Designing a nanobody against a Cardiobacterium DUF4878 protein

The target is a DUF4878 domain-containing protein from Cardiobacterium: MKKHLFPLIAALAFPLAHAADSALDAARLFFEAVRDQQGAAAVAQLAIPADQRDAFQKMIDNGDITRIFAEHGGIERFSIDETGVKDTQHQLVRVTVHSKDGNSAPFGDILIIHTDDRGWLVDARSF

The starting nanobody, numbered sequentially rather than by an antibody scheme: EVQLVESGGGVVQPGGSLRLSCVASRISISKINVAWYRQTPGNQRDWLATIGRLGITDYADSVKGRFTVSRDNAKNTVYLQMNSLRPEDTALYYCRDKNKGYWGQGTLVTVSS

Structure prediction before any mutation:
């Protein structure tokens, strides 16, 4: 006889994510915000000392990070790959920057940490 | 291969100040995380401070508030400003790429009363 199908009530809510539920999502949200010069969104994904938060946000808002990649036409996207180095509260990911002129270069290995109150965040001490 | 060369060491009295330089060649300093270490005879190298490629700084408790790491991308240089120096700060000081740098010859700081 046929199996009972669970009624699929599509969740039509499209909430804006603040903190990510996975390390890869936290890294993606952070680096997209950096690419797009959205400093507040970037800092929202970041575990960063409080006395450095405003300066870092302003640096992103001002385009200081994207200017580093200006010789390659700007940042097209970041790719983020698992390294396999992880535990329940830490995950190391490998980030590659892909520039608009087709250049690709390693950004580096970035630590993502799980916090009790904010979920997964990029650890600012990685950069 | 990143090449980092330390300079600026010397002899100072307690309470004095020095600024050390860490000059990079063959790569932009803006693409690496640079860390400062020091070593006294018979001991391992101690980490002191890091400045990341995006400007985040971190300090060992022993130097926090007295030492400041900074970067000048135009001069391809990282600095370690050392204030309120004490005799126990006497050491050979090194900078390198935090993750995969080589140890250079270092620069000697002597704080003598």
């Amino acid at each position: 006889m046929k199996k009972h199908l669970f009624p699929l009530i599509a969740a039509l809510a499209f909430p804006l994510a603040h903190a990510a539920d996975s390390a890869l999502d936290a890294a993606r949200l952070f680096f997209e915000a950096v690419r797009d010069q959205q400093g507040a969104a970037a800092v929202a994904q970041l575990a960063i000392p409080a006395d450095q938060r405003d300066a870092f946000q302003k640096m992103i808002d001002n385009g200081d990070i994207t200017r580093i990649f200006a010789e390659h036409g700007g940042i097209e996207r970041f790719s983020i790959d698992e390294t396999g180095v992880k535990d329940t509260q830490h995950q190391l990911v490998r980030v590659t920057v892909h520039s608009k002129d087709g250049n690709s270069a390693p950004f580096g290995d970035i630590l993502i940490i799980h916090t009790d109150d904010r979920g997964w965040l990029v650890d600012a001490r990685s950069f | 291969e990143v090449q980092l060369v330390e300079s600026g060491g010397g002899v100072v009295q307690p309470g004095g100040s020095l600024r050390l330089s860490c000059v990079a060649s063959r790569i932009s300093i803006s693409k690496i995380n640079v860390a400062w270490y020091r070593q006294t005879p018979g001991n391992q190298r101690d980490w002191l401070a890091t400045i990341g490629r995006l400007g985040i700084t971190d300090y060992a408790d022993s130097v926090k508030g007295r030492f400041t790491v900074s970067r000048d991308n135009a001069k391809n240089t990282v600095y370690l400003q050392m204030n309120s120096l004490r005799p126990e700060d006497t050491a050979l000081y090194y900078c390198r790429d935090k993750n995969k740098g080589y140890w250079g010859q270092g620069t000697l700081v002597t704080v003598s009363s």

All structures and outcomes here are computed predictions, not experimental measurements.

1. The first mutant is I56T in the binder's CDR2, where Ile56 rests against the target's Ile48, Phe56, Ala124 and Phe127. It is predicted to bind more weakly than the starting design, which remains the incumbent. No reliable bound arrangement emerges. Threonine is smaller and more polar, so it probably suits this greasy patch poorly.

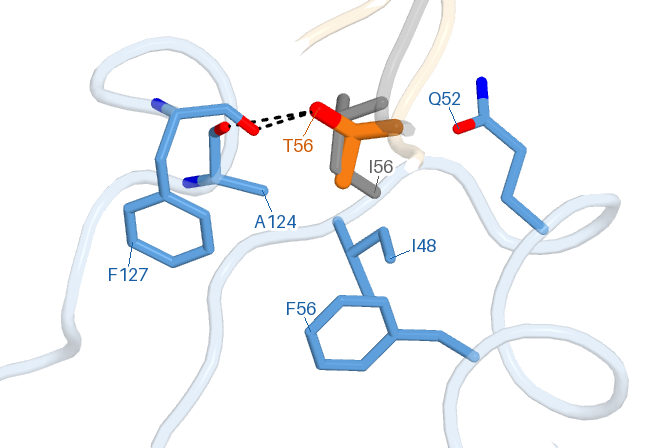
I56T near target Ile48, Phe56, Ala124 and Phe127, with the old side chain gray, the new one orange and target residues blue. In every panel, a dashed line is a polar contact in that particular model; the text goes by what most predictions agree on, which may be fewer bonds.

2. N33D changes CDR1, where Asn33 hydrogen-bonds to the backbone of target Ser126. The predicted binding verdict is neutral, and the incumbent stays. Asp33 only grazes target Ser126 and Phe127, but binder Lys31 gains a salt bridge to target Glu71 and binder Asp58 meets target Arg125. These gains may offset the lost bond.

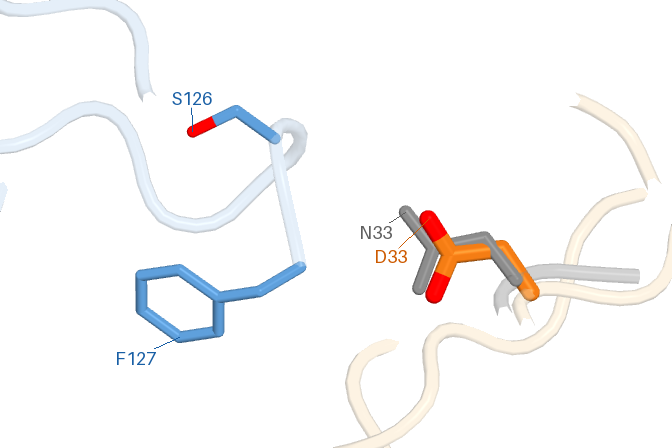
N33D beside target Ser126 and Phe127.

3. N33R and L54F come together. Binder Asn33 bonds to the target's Ser126 backbone, while Leu54 in CDR2 contacts target Phe56, Ile65, Phe107 and Phe127 and shares a backbone hydrogen bond with the last. The computed effect on binding is favorable, and this mutant becomes the incumbent.

Arg33 bonds to the backbone of target Arg125 and Ser126 and lies along Ser126 and Phe127. Phe54 loses the backbone bond but adds target Ile68, and binder Asp58 settles against target Arg125. Longer reach and fuller hydrophobic packing are both plausible reasons, so neither replacement can claim the credit.

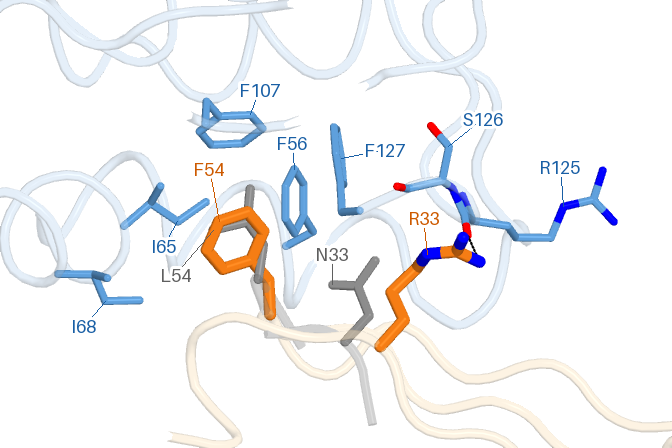
N33R and L54F with target Phe56, Ile65, Ile68, Phe107, Arg125, Ser126 and Phe127.

4. T57Q alters a CDR2 residue whose backbone hydrogen-bonds to target Gln52. The model expects binding to hold, and the incumbent keeps Thr57. Gln57 makes the same bond, which probably explains the tolerance, since a main-chain contact need not depend on the side chain.

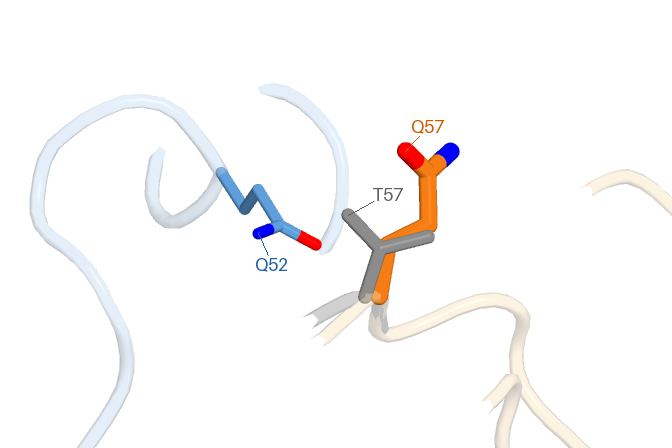
T57Q next to target Gln52.

5. F54D is paired with D58S. Binder Phe54 sits among target Phe56, Ile65, Ile68, Phe107 and Phe127, and Asp58 in CDR2 forms a salt bridge with target Arg125. After these replacements, the binder is predicted to bind far more loosely, and neither is kept. The model cannot place it with confidence. Burying a carboxylate and removing a salt bridge could each be costly.

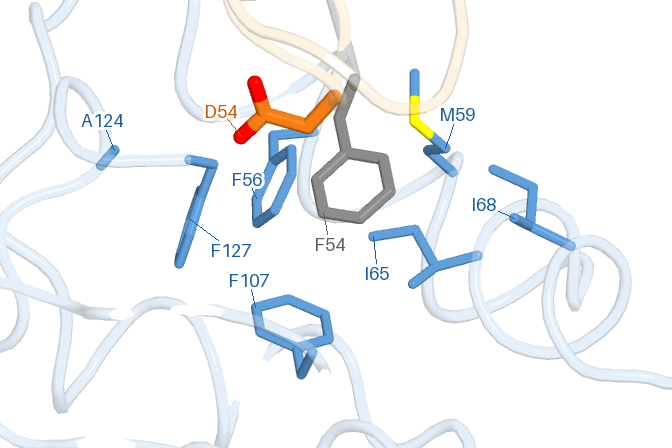
F54D laid onto the earlier design's pose, among target Phe56, Ile65, Ile68, Phe107 and Phe127.

6. F54N replaces the same ring in that hydrophobic pocket, leaving binder Asp58 alone. Think of it as a large predicted downgrade to binding, so Phe54 stays. Again there is no trustworthy pose. Even an uncharged polar group seems unwelcome here, probably because it sheds water without finding partners and leaves space unfilled.

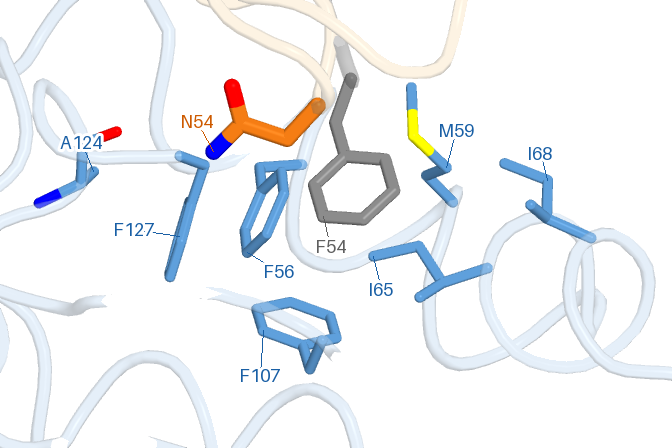
F54N overlaid on the earlier design's pose, with target Phe56, Ile65, Ile68, Phe107 and Phe127.

7. I56W replaces binder Ile56, which in the incumbent contacts target Ile48, Phe56 and Ala124. This mutant is expected to bind much more weakly, and it is dropped. Trp56 bonds to the backbone of target Ala124 and Phe127 and leans on Ala124 and Arg125, but leaves Ile48 and Phe56. Binder Asp58 also loses its salt bridge. The indole appears too bulky for the isoleucine's niche.

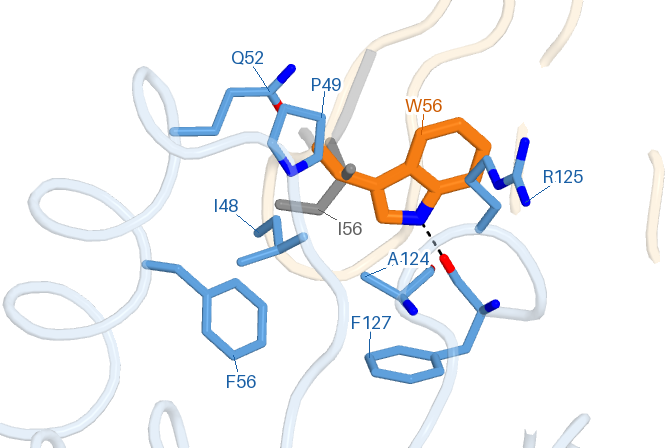
I56W with target Ile48, Phe56, Ala124, Arg125 and Phe127.

8. G52N and R53K change neighbors in CDR2. Gly52 just brushes target Phe127, while Arg53 lies against target Phe107 and hydrogen-bonds to its backbone. The modelled binding verdict is unfavorable, and the incumbent stands.

Asn52 bonds to the target's Ala124 backbone and touches Phe127. Lys53 keeps the backbone bond but rests on target Phe69 instead of Phe107. Binder Arg33 trades packing against Phe127 for a bond to its backbone, and Phe54 gains target Met59. These contacts don't clearly explain the decline, and either replacement could be responsible.

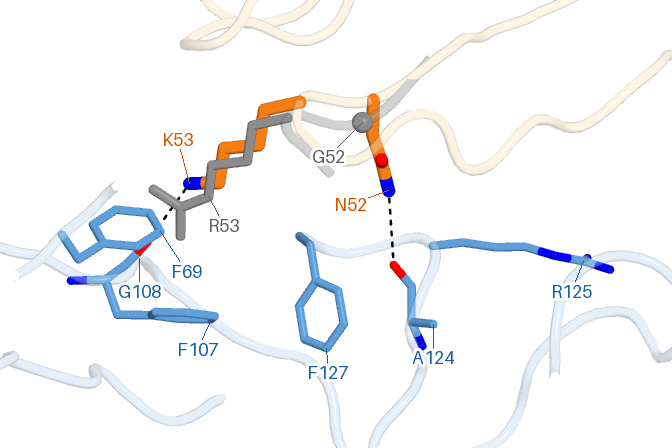
G52N and R53K near target Phe69, Phe107, Ala124 and Phe127.

9. F54E comes with G55R. Binder Phe54 occupies the hydrophobic pocket, and Gly55 in CDR2 makes only glancing contact with target Gln52. The predicted effect on binding is severely detrimental, so both are discarded. No dependable complex is found. A charge in the pocket is a likely cause, though the arginine may contribute.

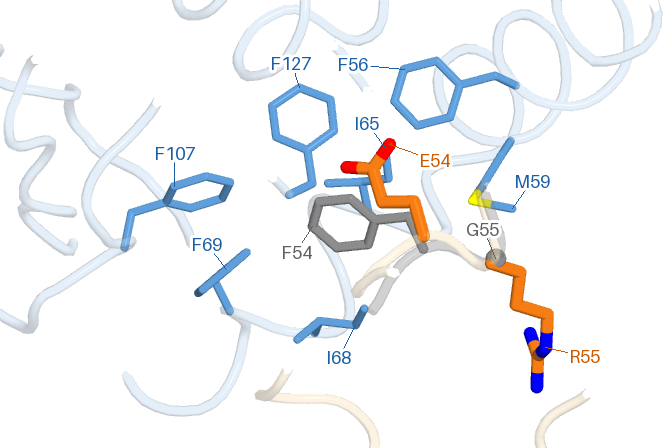
F54E and G55R laid onto the earlier design's pose, beside target Phe56, Met59, Ile65, Ile68 and Phe107.

10. F54W exchanges the ring lying among target Phe56, Ile65, Ile68, Phe107 and Phe127. The model expects binding to stay about level, and Phe54 is retained. Trp54 gives up Ile68, keeps the rest and reaches target Phe30 and Val34. The pocket seems able to take a larger, mostly nonpolar ring without rewarding it.

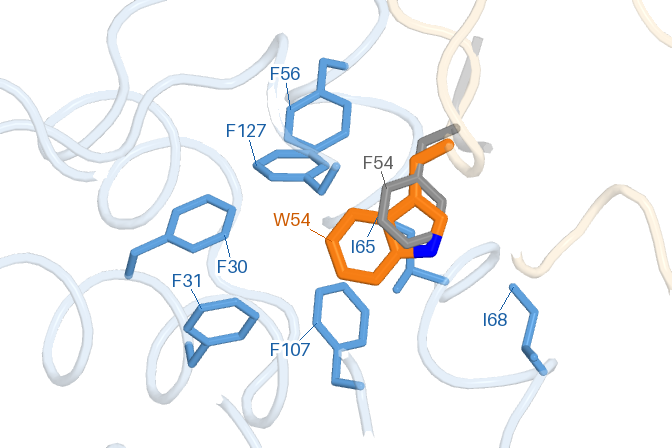
F54W among target Phe30, Phe56, Ile65, Ile68, Phe107 and Phe127.

11. R53L replaces the binder arginine that lies on target Phe107 and bonds to its backbone. Afterward, the binder likely binds more loosely in the model, so Arg53 stays. Leu53 loses Phe107 and scarcely reaches target Phe127. This position appears to need length and a hydrogen-bond donor, and leucine offers neither.

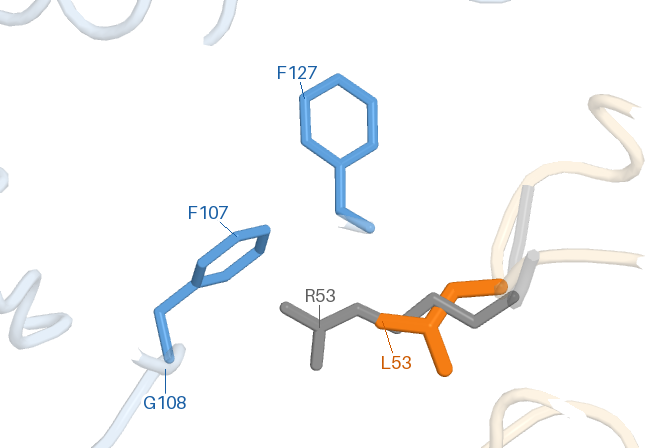
R53L near target Phe107, Gly108 and Phe127.

12. D58A changes the binder aspartate that contacts target Arg125 and forms a salt bridge with it. Count it as a predicted downgrade to binding, leaving the incumbent in place. Ala58 still touches Arg125 but cannot pair with its charge, which suggests that the salt bridge itself contributes.

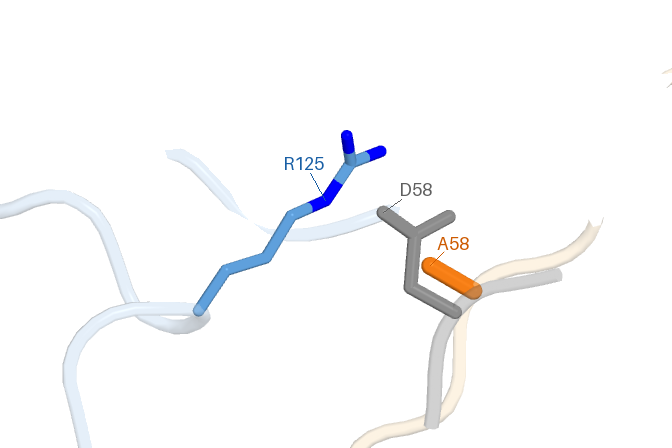
D58A facing target Arg125.

13. R33Y replaces binder Arg33, which bonds to the backbone of target Arg125 and Ser126 and lies along Ser126 and Phe127. This mutant is predicted to show weaker binding than the incumbent and is not kept. Tyr33 preserves the packing and the Arg125 bond but loses the Ser126 bond, while binder Phe54 picks up target Phe69. A flexible guanidinium side chain may engage this backbone better than a rigid phenol.

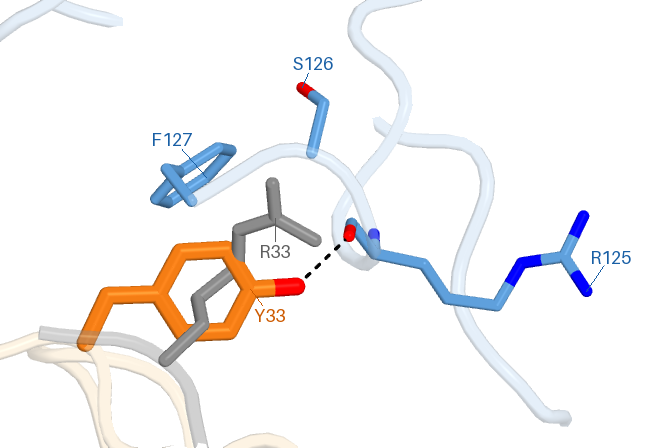
R33Y alongside target Arg125, Ser126 and Phe127.

14. G52L is combined with I56L. Binder Gly52 skims target Phe127, and Ile56 contacts target Ile48, Phe56 and Ala124. The computed binding verdict is unfavorable, and neither is carried forward. Leu52 meets target Arg125, Leu56 adds Phe127, and binder Arg33 gains a bond to the Phe127 backbone while losing its packing against Ser126. The extra contacts don't account for the result, though either leucine might disturb the loop's fit.

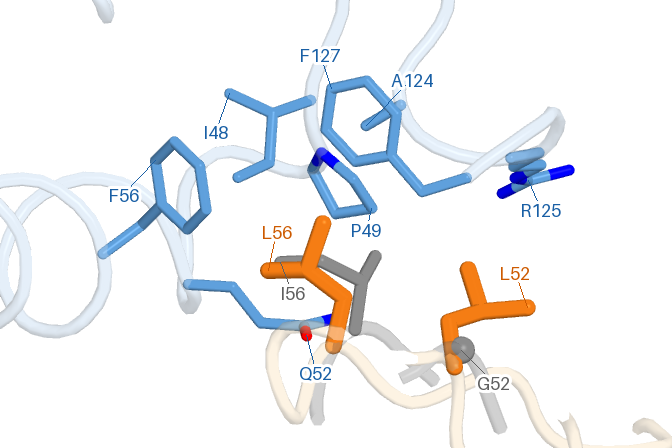
G52L and I56L with target Ile48, Phe56, Ala124, Arg125 and Phe127.

15. G55W replaces the binder glycine that only grazes target Gln52. The predicted effect on binding is strongly favorable, and this mutant is the new incumbent. Trp55 spreads over the target's helical residues Met59, Ile65 and Ile68, and binder Phe54 gains target Phe69. The indole probably buries a hydrophobic surface that glycine leaves uncovered, extending the core of the interface.

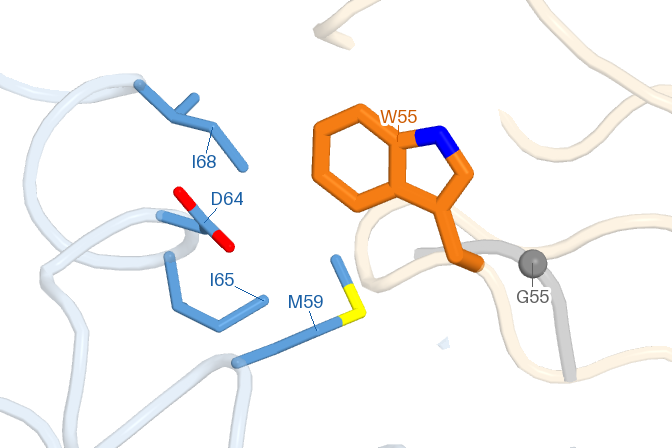
G55W beside target Met59, Asp64, Ile65 and Ile68.

16. W55R exchanges the tryptophan covering target Met59, Ile65 and Ile68. The model expects binding to fall sharply, so Trp55 stays. Arg55 leaves that patch and only brushes target Gln52. Binder Arg53 also loses its packing against target Phe107, and Phe54 loses Phe69. Size alone is apparently not enough, and the patch seems to call for a broad nonpolar face.

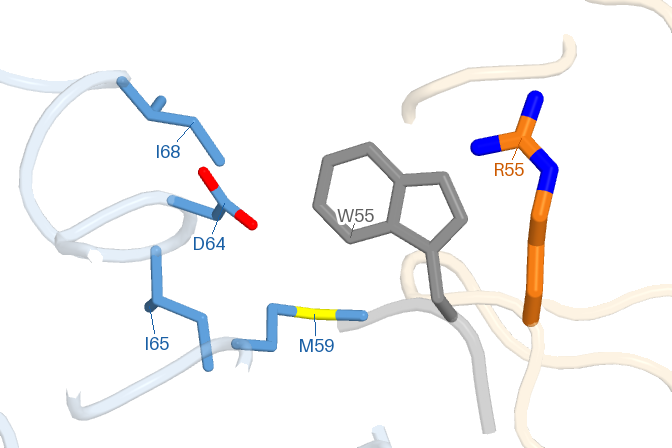
W55R near target Met59, Asp64, Ile65 and Ile68.

17. I56L now comes alone, replacing the isoleucine against target Ile48, Phe56 and Ala124. After it, the binder is expected to bind far more loosely, and the incumbent is unchanged. Leu56 keeps those partners and adds target Gln52 and Phe127. However, binder Arg33 loses its bond to target Arg125 and its packing against Ser126, and Asp58 no longer lies against Arg125. Moving the side chain's branch point may shift the binder enough to spoil neighboring contacts.

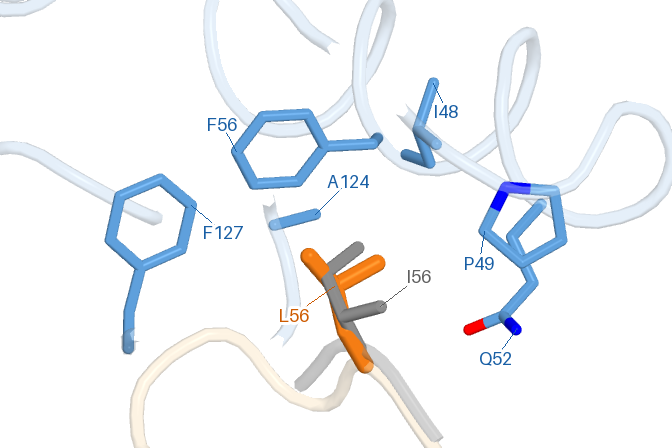
I56L with target Ile48, Gln52, Phe56, Ala124 and Phe127.

18. F54Y is paired with D58T. Binder Phe54 contacts target Phe56, Ile65, Ile68, Phe69, Phe107 and Phe127, and Asp58 pairs with target Arg125. Think of this as a major downgrade to predicted binding, with neither replacement kept. The model settles on no credible pose. A buried hydroxyl and a missing salt bridge are both suspects.

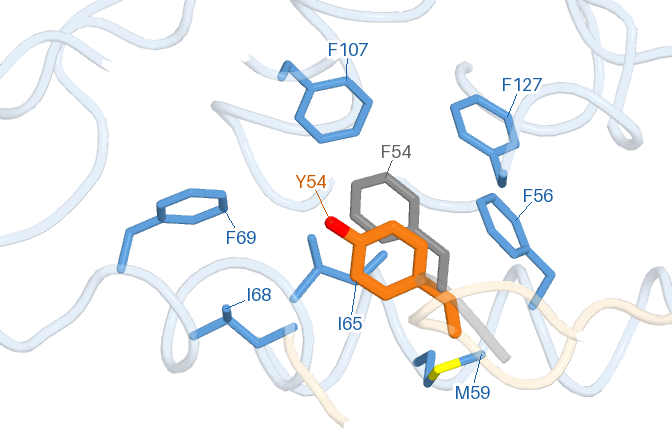
F54Y among target Phe56, Ile65, Ile68, Phe69, Phe107 and Phe127.

19. F54Y alone changes the same pocket residue while binder Asp58 stays. This mutant is predicted to bind far more weakly, so the incumbent stands. Its placement is again uncertain, showing that tyrosine is sufficient for the predicted loss. Since tryptophan is tolerated in mutant 10, albeit before Trp55 is present, the likelier problem is an unsatisfied hydroxyl rather than bulk.

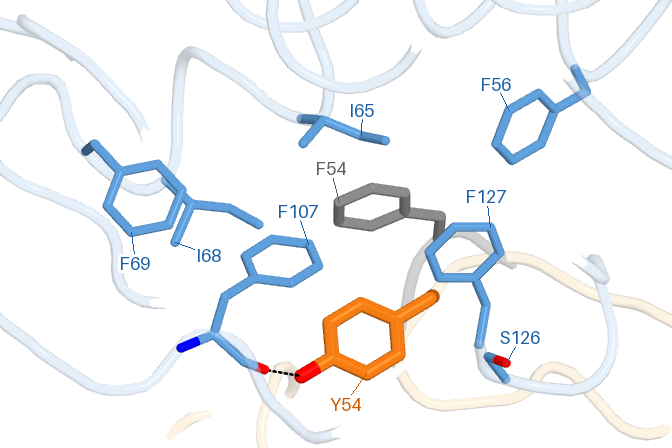
F54Y with target Phe56, Ile65, Ile68, Phe69, Phe107, Ser126 and Phe127.

The best design is mutant 15, carrying N33R, L54F and G55W. It has a confidently modelled interface and is predicted to bind far better than the start.

Its sequence is: EVQLVESGGGVVQPGGSLRLSCVASRISISKIRVAWYRQTPGNQRDWLATIGRFWITDYADSVKGRFTVSRDNAKNTVYLQMNSLRPEDTALYYCRDKNKGYWGQGTLVTVSS

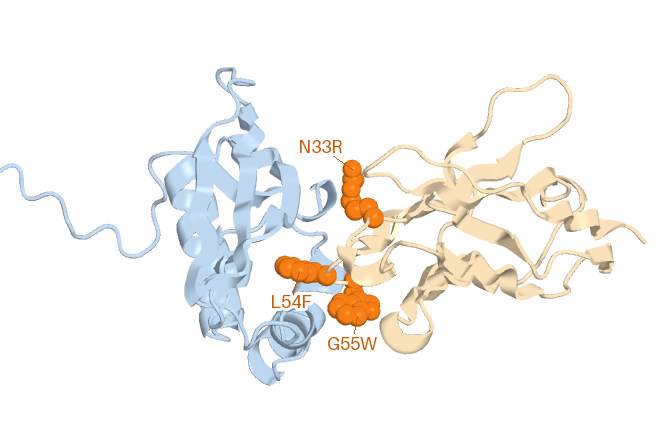
The final complex, with the target pale blue, the binder pale orange and side chains that differ from the start as orange spheres.

For this target, the predictions favor a hydrophobic core built from CDR2. Binder position 54 wants phenylalanine, or perhaps tryptophan, in the pocket lined by target Phe56, Ile65, Ile68, Phe69, Phe107 and Phe127. Position 55 wants tryptophan over target Met59, Ile65 and Ile68, and position 56 wants isoleucine against target Ile48, Phe56 and Ala124.

Around that core, they favor binder Arg33 along the target's Arg125 to Phe127 stretch, Arg53 at target Phe107 and Asp58 opposite target Arg125. Position 57 contributes through its backbone and accepts threonine or glutamine. Keeping Gly52 is the cautious choice, although it is never varied alone. Avoid small polar residues, charges or tyrosine at 54, arginine at 55, and threonine, tryptophan or even the closely related leucine at 56.